The binder, an antibody Fv, covers a mostly helical surface, bordered by strands and loops, on an HTH lysR-type domain-containing protein from Nocardioides.

Target: MTETSIQSAATVIVTIGKEVISEVTMRVTYIYSLLAALRAGSYAAAAPLLHLETGSAVGKQVHKLGKHCGARLVAIKDGRLQLTPAGEELLPHLLQIVAADAAIKALRVARRSSGMPANA

Starting Fv: VH: EVQLLESGPELVRLGASVKVSCKASGYTFTNSIMYWVKQSHGKSLEWIGYIYPKSGVTSYNQKFKGKATLTVDKSSSTAFMHLNSLTSEDSAVYYCARTDYSDTVVDYDEYWGQGTSVTVSS VL: DIVMTQAAPSVPVTPGESVSISCRSSKSFEEILSWELLYWFLQRPGQSPQLLIYRLSNRHSGVPDRFSGSGSGTAFTLRISKVEAEDVGVYYCMQRVQLPRTFGGGTKLDVK

Every structure and binding outcome here comes from computation, not experiment. Numbering is sequential along each chain. Binder residues carry VH or VL, and unprefixed residues are the target's. Each round mutates the parent sequence, the best design so far.

## Round 1

Problem: VH Y50 hydrogen-bonds to H93, VH V106 packs against A75, K77 and Q82, and VL V97 grazes P92 and L95. Does combining VH Y50T, VH V106N and VL V97E at least match the parent sequence?

Solution: No, it is predicted to fall short. VL E97 packs against L95, but VH T50 loses the hydrogen bond and VH N106 only skims the strand. These losses may outweigh the gain.

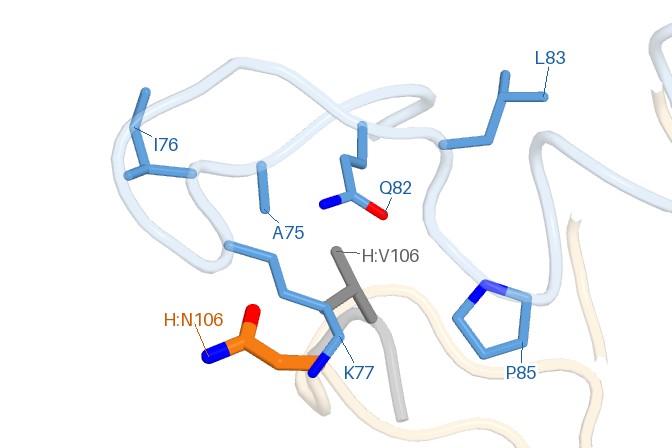
VH V106N near A75, K77 and Q82, with the old side chain gray, the new orange and target residues blue. The close-ups each come from a single predicted structure, whose polar contacts are dashed; only those that persist from model to model count as bonds in the text.

## Round 2

Problem: VH S59 brushes H93, VH D103 rests against A71 and R72 and hydrogen-bonds to the latter's backbone, and VL R101 salt-bridges E89. With VH S59Y, VH D103W and VL R101L, would binding strengthen?

Solution: No, predicted binding weakens greatly, and no reliable complex emerges. Replacing two charged partners with hydrophobic ones is a plausible cause.

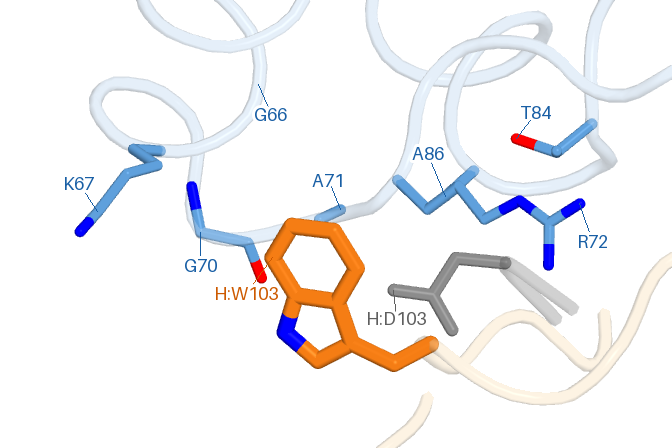
VH D103W near A71 and R72.

## Round 3

Problem: VL L99, in CDR-L3, packs against P92. Is VL L99S beneficial?

Solution: No, it is predicted to be highly detrimental. Serine only grazes Q96, and neighboring contacts shift. It is probably too small and polar to cover the proline ring.

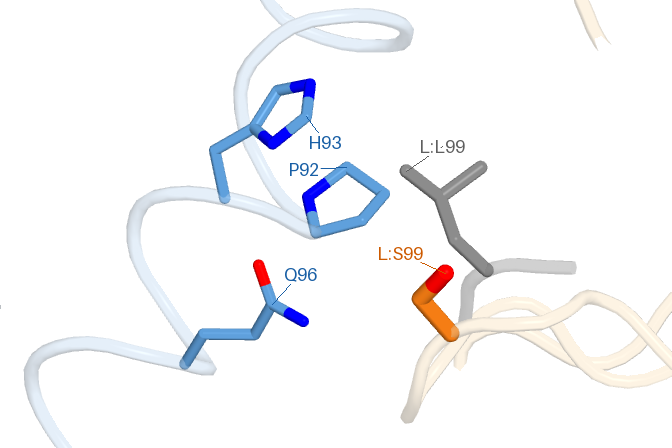
VL L99S near P92, H93 and Q96.

## Round 4

Problem: VH V105 skims T84 and P85. VL L37 and VL R96 pack against E88, and the arginine salt-bridges E89. Do VH V105L, VL L37M and VL R96G together improve binding?

Solution: No, predicted binding declines sharply, with no dependable pose. Glycine removes charge and may loosen CDR-L3, but the three effects cannot be separated.

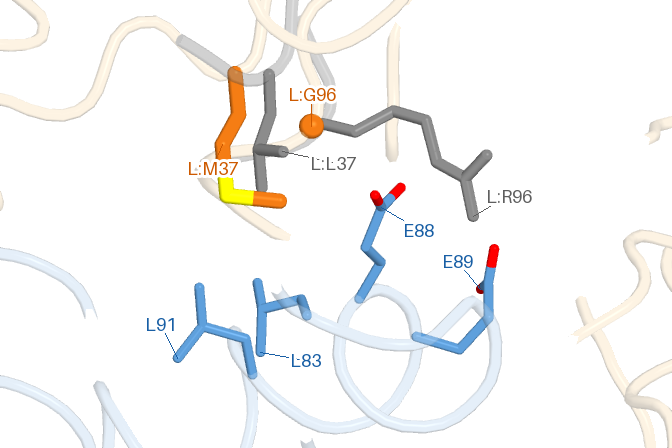
VL L37M and VL R96G near E88 and E89.

## Round 5

Problem: VL R55, in CDR-L2, lies against E88 and salt-bridges it. Would VL R55L raise or lower binding?

Solution: Lower it greatly, by prediction. This mutation alone leaves the binding mode uncertain, probably because leucine offers the carboxylate neither charge nor hydrogen bonds.

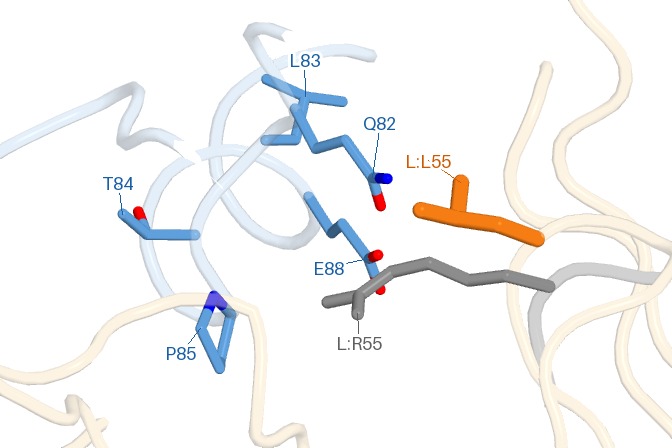
VL R55L near L83 and E88.

## Round 6

Problem: VH D100 packs against P85, VH D103 holds the A71–R72 loop, and framework VL Y54 brushes K77. Would VH D100E, VH D103G and VL Y54W be a gain or a loss?

Solution: A predicted loss. VH E100 and VL W54 keep their predecessors' contacts, but VH G103 leaves the loop, and VH S102 loses its P85 contact and backbone hydrogen bond to A86. Glycine may unsettle CDR-H3, though it is not tested alone.

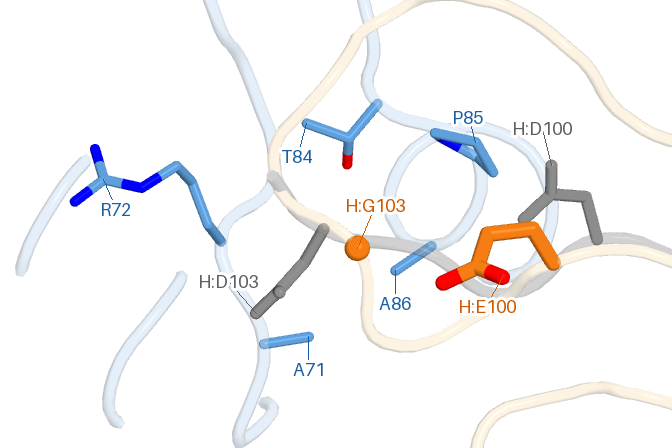
VH D103G and VH D100E near A71, R72 and P85.

## Round 7

Problem: VH S102 and VH Y108 pack against P85, with the serine's backbone bonding to A86, while VL L37 touches E88. Does combining VH S102T, VH Y108D and VL L37F at least equal the parent sequence?

Solution: No, it is predicted to fall far short, without a credible pose. Possible causes include lost aromatic packing, added negative charge near an acidic patch, and crowding by phenylalanine.

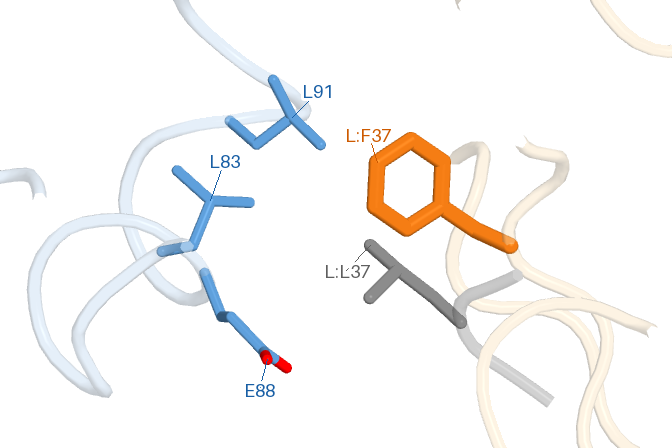
VL L37F near L83, E88 and L91.

## Round 8

Problem: VH I33 packs against E89, VH V106 sits on the strands, and VL R55 pairs with E88. With VH I33H, VH V106M and VL R55F, would binding strengthen?

Solution: No, it is expected to weaken greatly, and the binder cannot be placed reliably. As in round 5, a hydrophobic replacement for VL R55 could suffice to explain this.

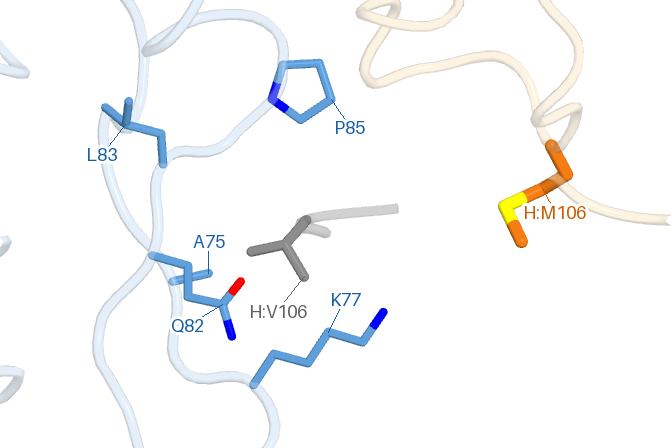
VH V106M near A75, K77 and Q82, with the variant laid onto the earlier design's pose.

## Round 9

Problem: VL L33, in CDR-L1, lightly touches L35 and R39. Is VL L33Y beneficial?

Solution: No, it is computed to be about neutral. Tyrosine packs against L35, while VH S102 slips off P85, so the changes may cancel.

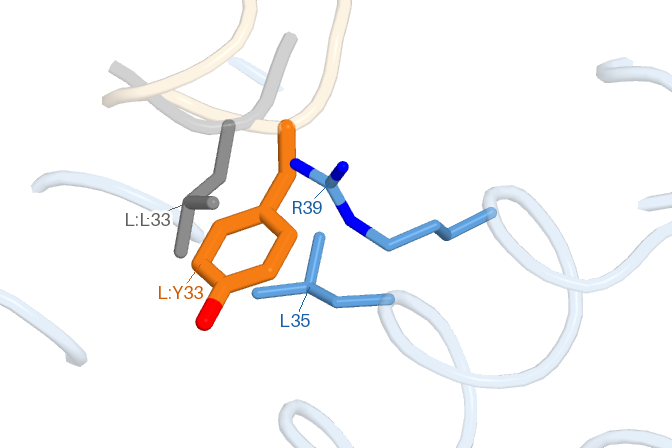
VL L33Y near L35 and R39.

## Round 10

Problem: VH Y101, in CDR-H3, packs against A86 and E89. Does VH Y101L improve binding?

Solution: No, predicted binding is on a par. Leucine keeps only the E89 contact, and VL L37 gains one with L91. The aromatic ring appears dispensable.

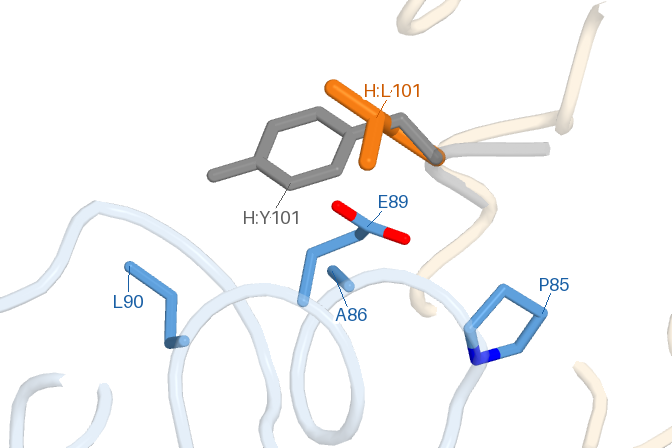
VH Y101L near A86 and E89.

## Round 11

Problem: VL I32, in CDR-L1, rests against L95. Would VL I32R raise or lower binding?

Solution: Neither; predicted binding is roughly unchanged. Arginine finds no lasting contact, suggesting that the isoleucine's packing contributes little.

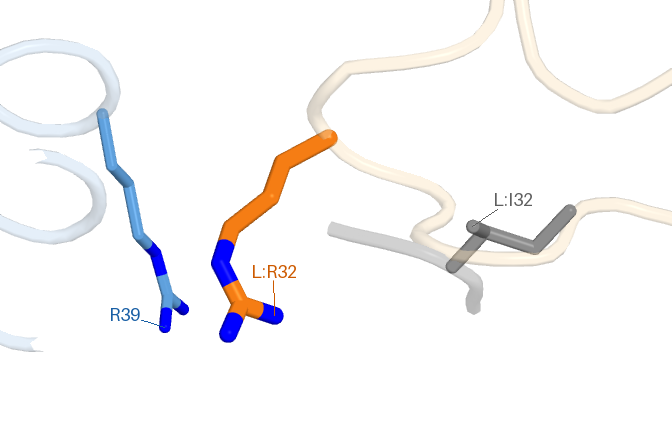
VL I32R near R39, with the old binder laid onto the new pose.

## Round 12

Problem: VL R96 packs against E88 and salt-bridges E89. Would VL R96K be a gain or a loss?

Solution: Neither, by prediction. Lysine keeps the packing and salt-bridges both glutamates, so either positive side chain seems adequate.

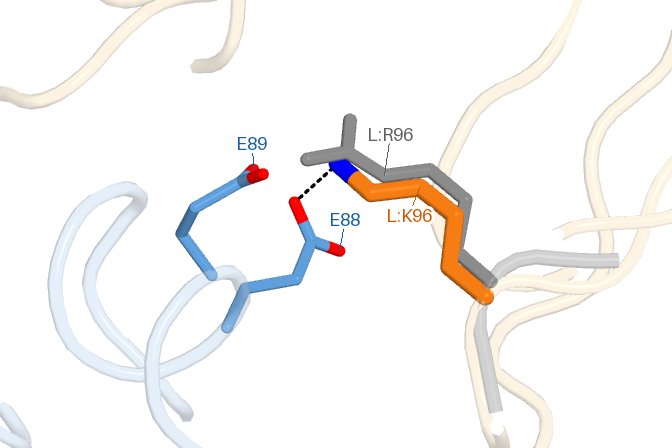
VL R96K near E88 and E89.

## Round 13

Problem: VL L37, in CDR-L1, packs against E88. Does VL L37I at least match the parent sequence?

Solution: Yes, it is predicted to surpass it, and the mutation is carried forward. Isoleucine also packs against E88, so the contacts do not explain the gain. Branching nearer the backbone may fit better.

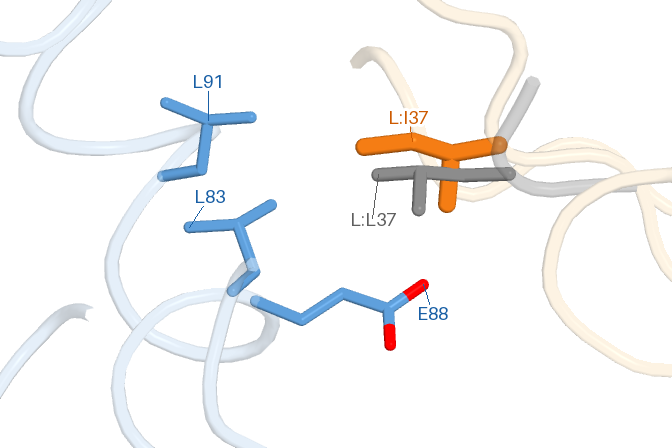
VL L37I near L83, E88 and L91.

## Round 14

Problem: In the new parent sequence, VL I32 only brushes L35 and L95. With VL I32D, would binding strengthen?

Solution: No, it is predicted to weaken. Aspartate makes no stable contact, but neither does the tolerated arginine. Negative charge may be the trouble, perhaps through repulsion within the already acidic CDR-L1.

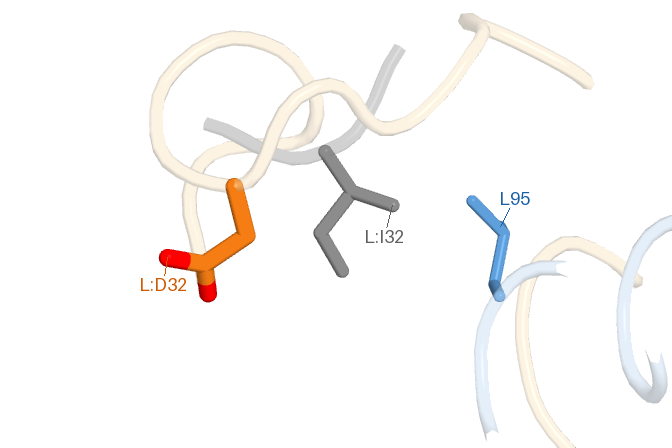
VL I32D near L95.

## Round 15

Problem: VH S59 grazes H93. VL Y39 and VL R55 pack against E88, adding a hydrogen bond and a salt bridge respectively. Are VH S59M, VL Y39N and VL R55N together beneficial?

Solution: No, they are predicted to be detrimental. VH M59 packs against H93, but VL N39 loses contact, probably leaving E88 less well held. VL N55 still hydrogen-bonds to E88, which may be why this variant suffers less than those with leucine or phenylalanine there.

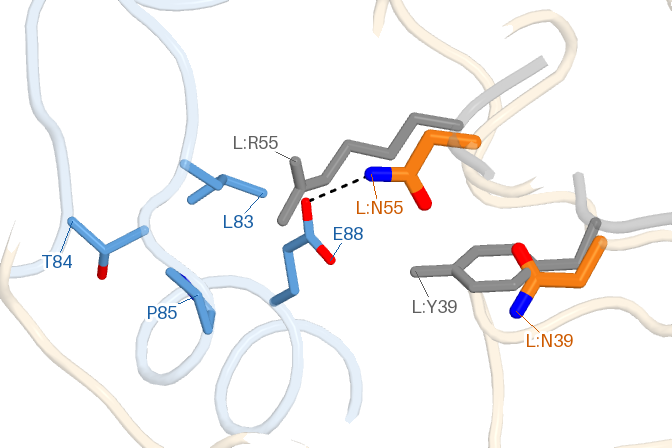
VL R55N and VL Y39N near E88.

## Round 16

Problem: VH T99 lightly touches E89, as VL S34 does R39, and VL V97 does P92 and L95. Do VH T99V, VL S34G and VL V97I together improve binding?

Solution: Yes, predicted binding improves, and all three are kept. Their own contacts stay slight, but VH Y35 now packs against and hydrogen-bonds to E89, while VL R96 loses its salt bridges and VH S102 its P85 contact. The gain may be indirect, and no single mutation can be credited.

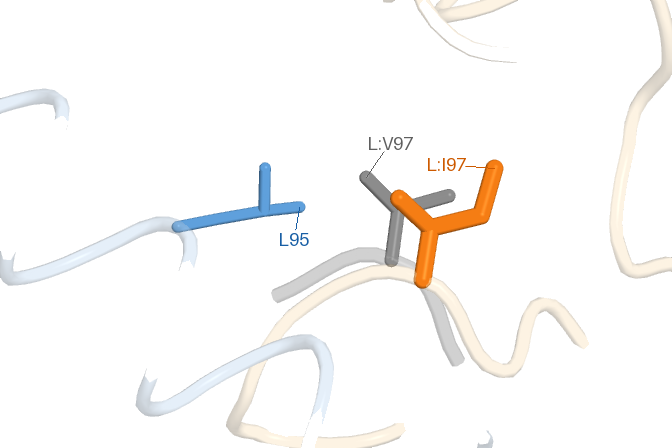
VL V97I near L95.

## What the target wants

The best design carries VH T99V, VL S34G, VL L37I and VL V97I. Its modelled interface is confident, and its predicted binding is far better than the starting Fv's.

Final Fv: VH: EVQLLESGPELVRLGASVKVSCKASGYTFTNSIMYWVKQSHGKSLEWIGYIYPKSGVTSYNQKFKGKATLTVDKSSSTAFMHLNSLTSEDSAVYYCARVDYSDTVVDYDEYWGQGTSVTVSS VL: DIVMTQAAPSVPVTPGESVSISCRSSKSFEEILGWEILYWFLQRPGQSPQLLIYRLSNRHSGVPDRFSGSGSGTAFTLRISKVEAEDVGVYYCMQRIQLPRTFGGGTKLDVK

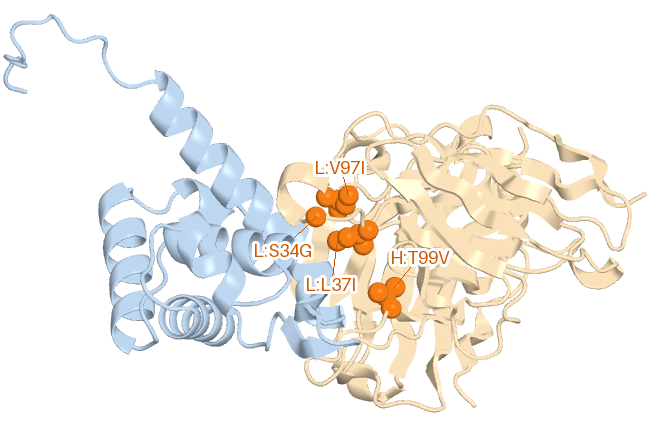
The final complex, target pale blue and binder pale orange, with side chains that differ from the start as orange spheres.

The predictions favor surrounding E88 and E89 with positive charges and hydrogen-bond donors: VL R55 and VL Y39 for E88, and VL R101 and VH Y35 for E89. The VL R55 evidence is the most direct. They also favor hydrophobic packing, with VL L99 on P92 and isoleucine over leucine at VL 37.

Less certainly, since the evidence comes from combined mutations, they favor keeping VH Y50 on H93, VH D103 at the R72 loop, VH V106 on the strands and VH Y108 on P85. VL Y33, VH L101, VL R32 and VL K96 are each tolerated without predicted gain.

The predictions argue against hydrophobic residues at VL 55, serine at VL 99 and aspartate at VL 32, and an added contact alone does not ensure stronger modelled binding.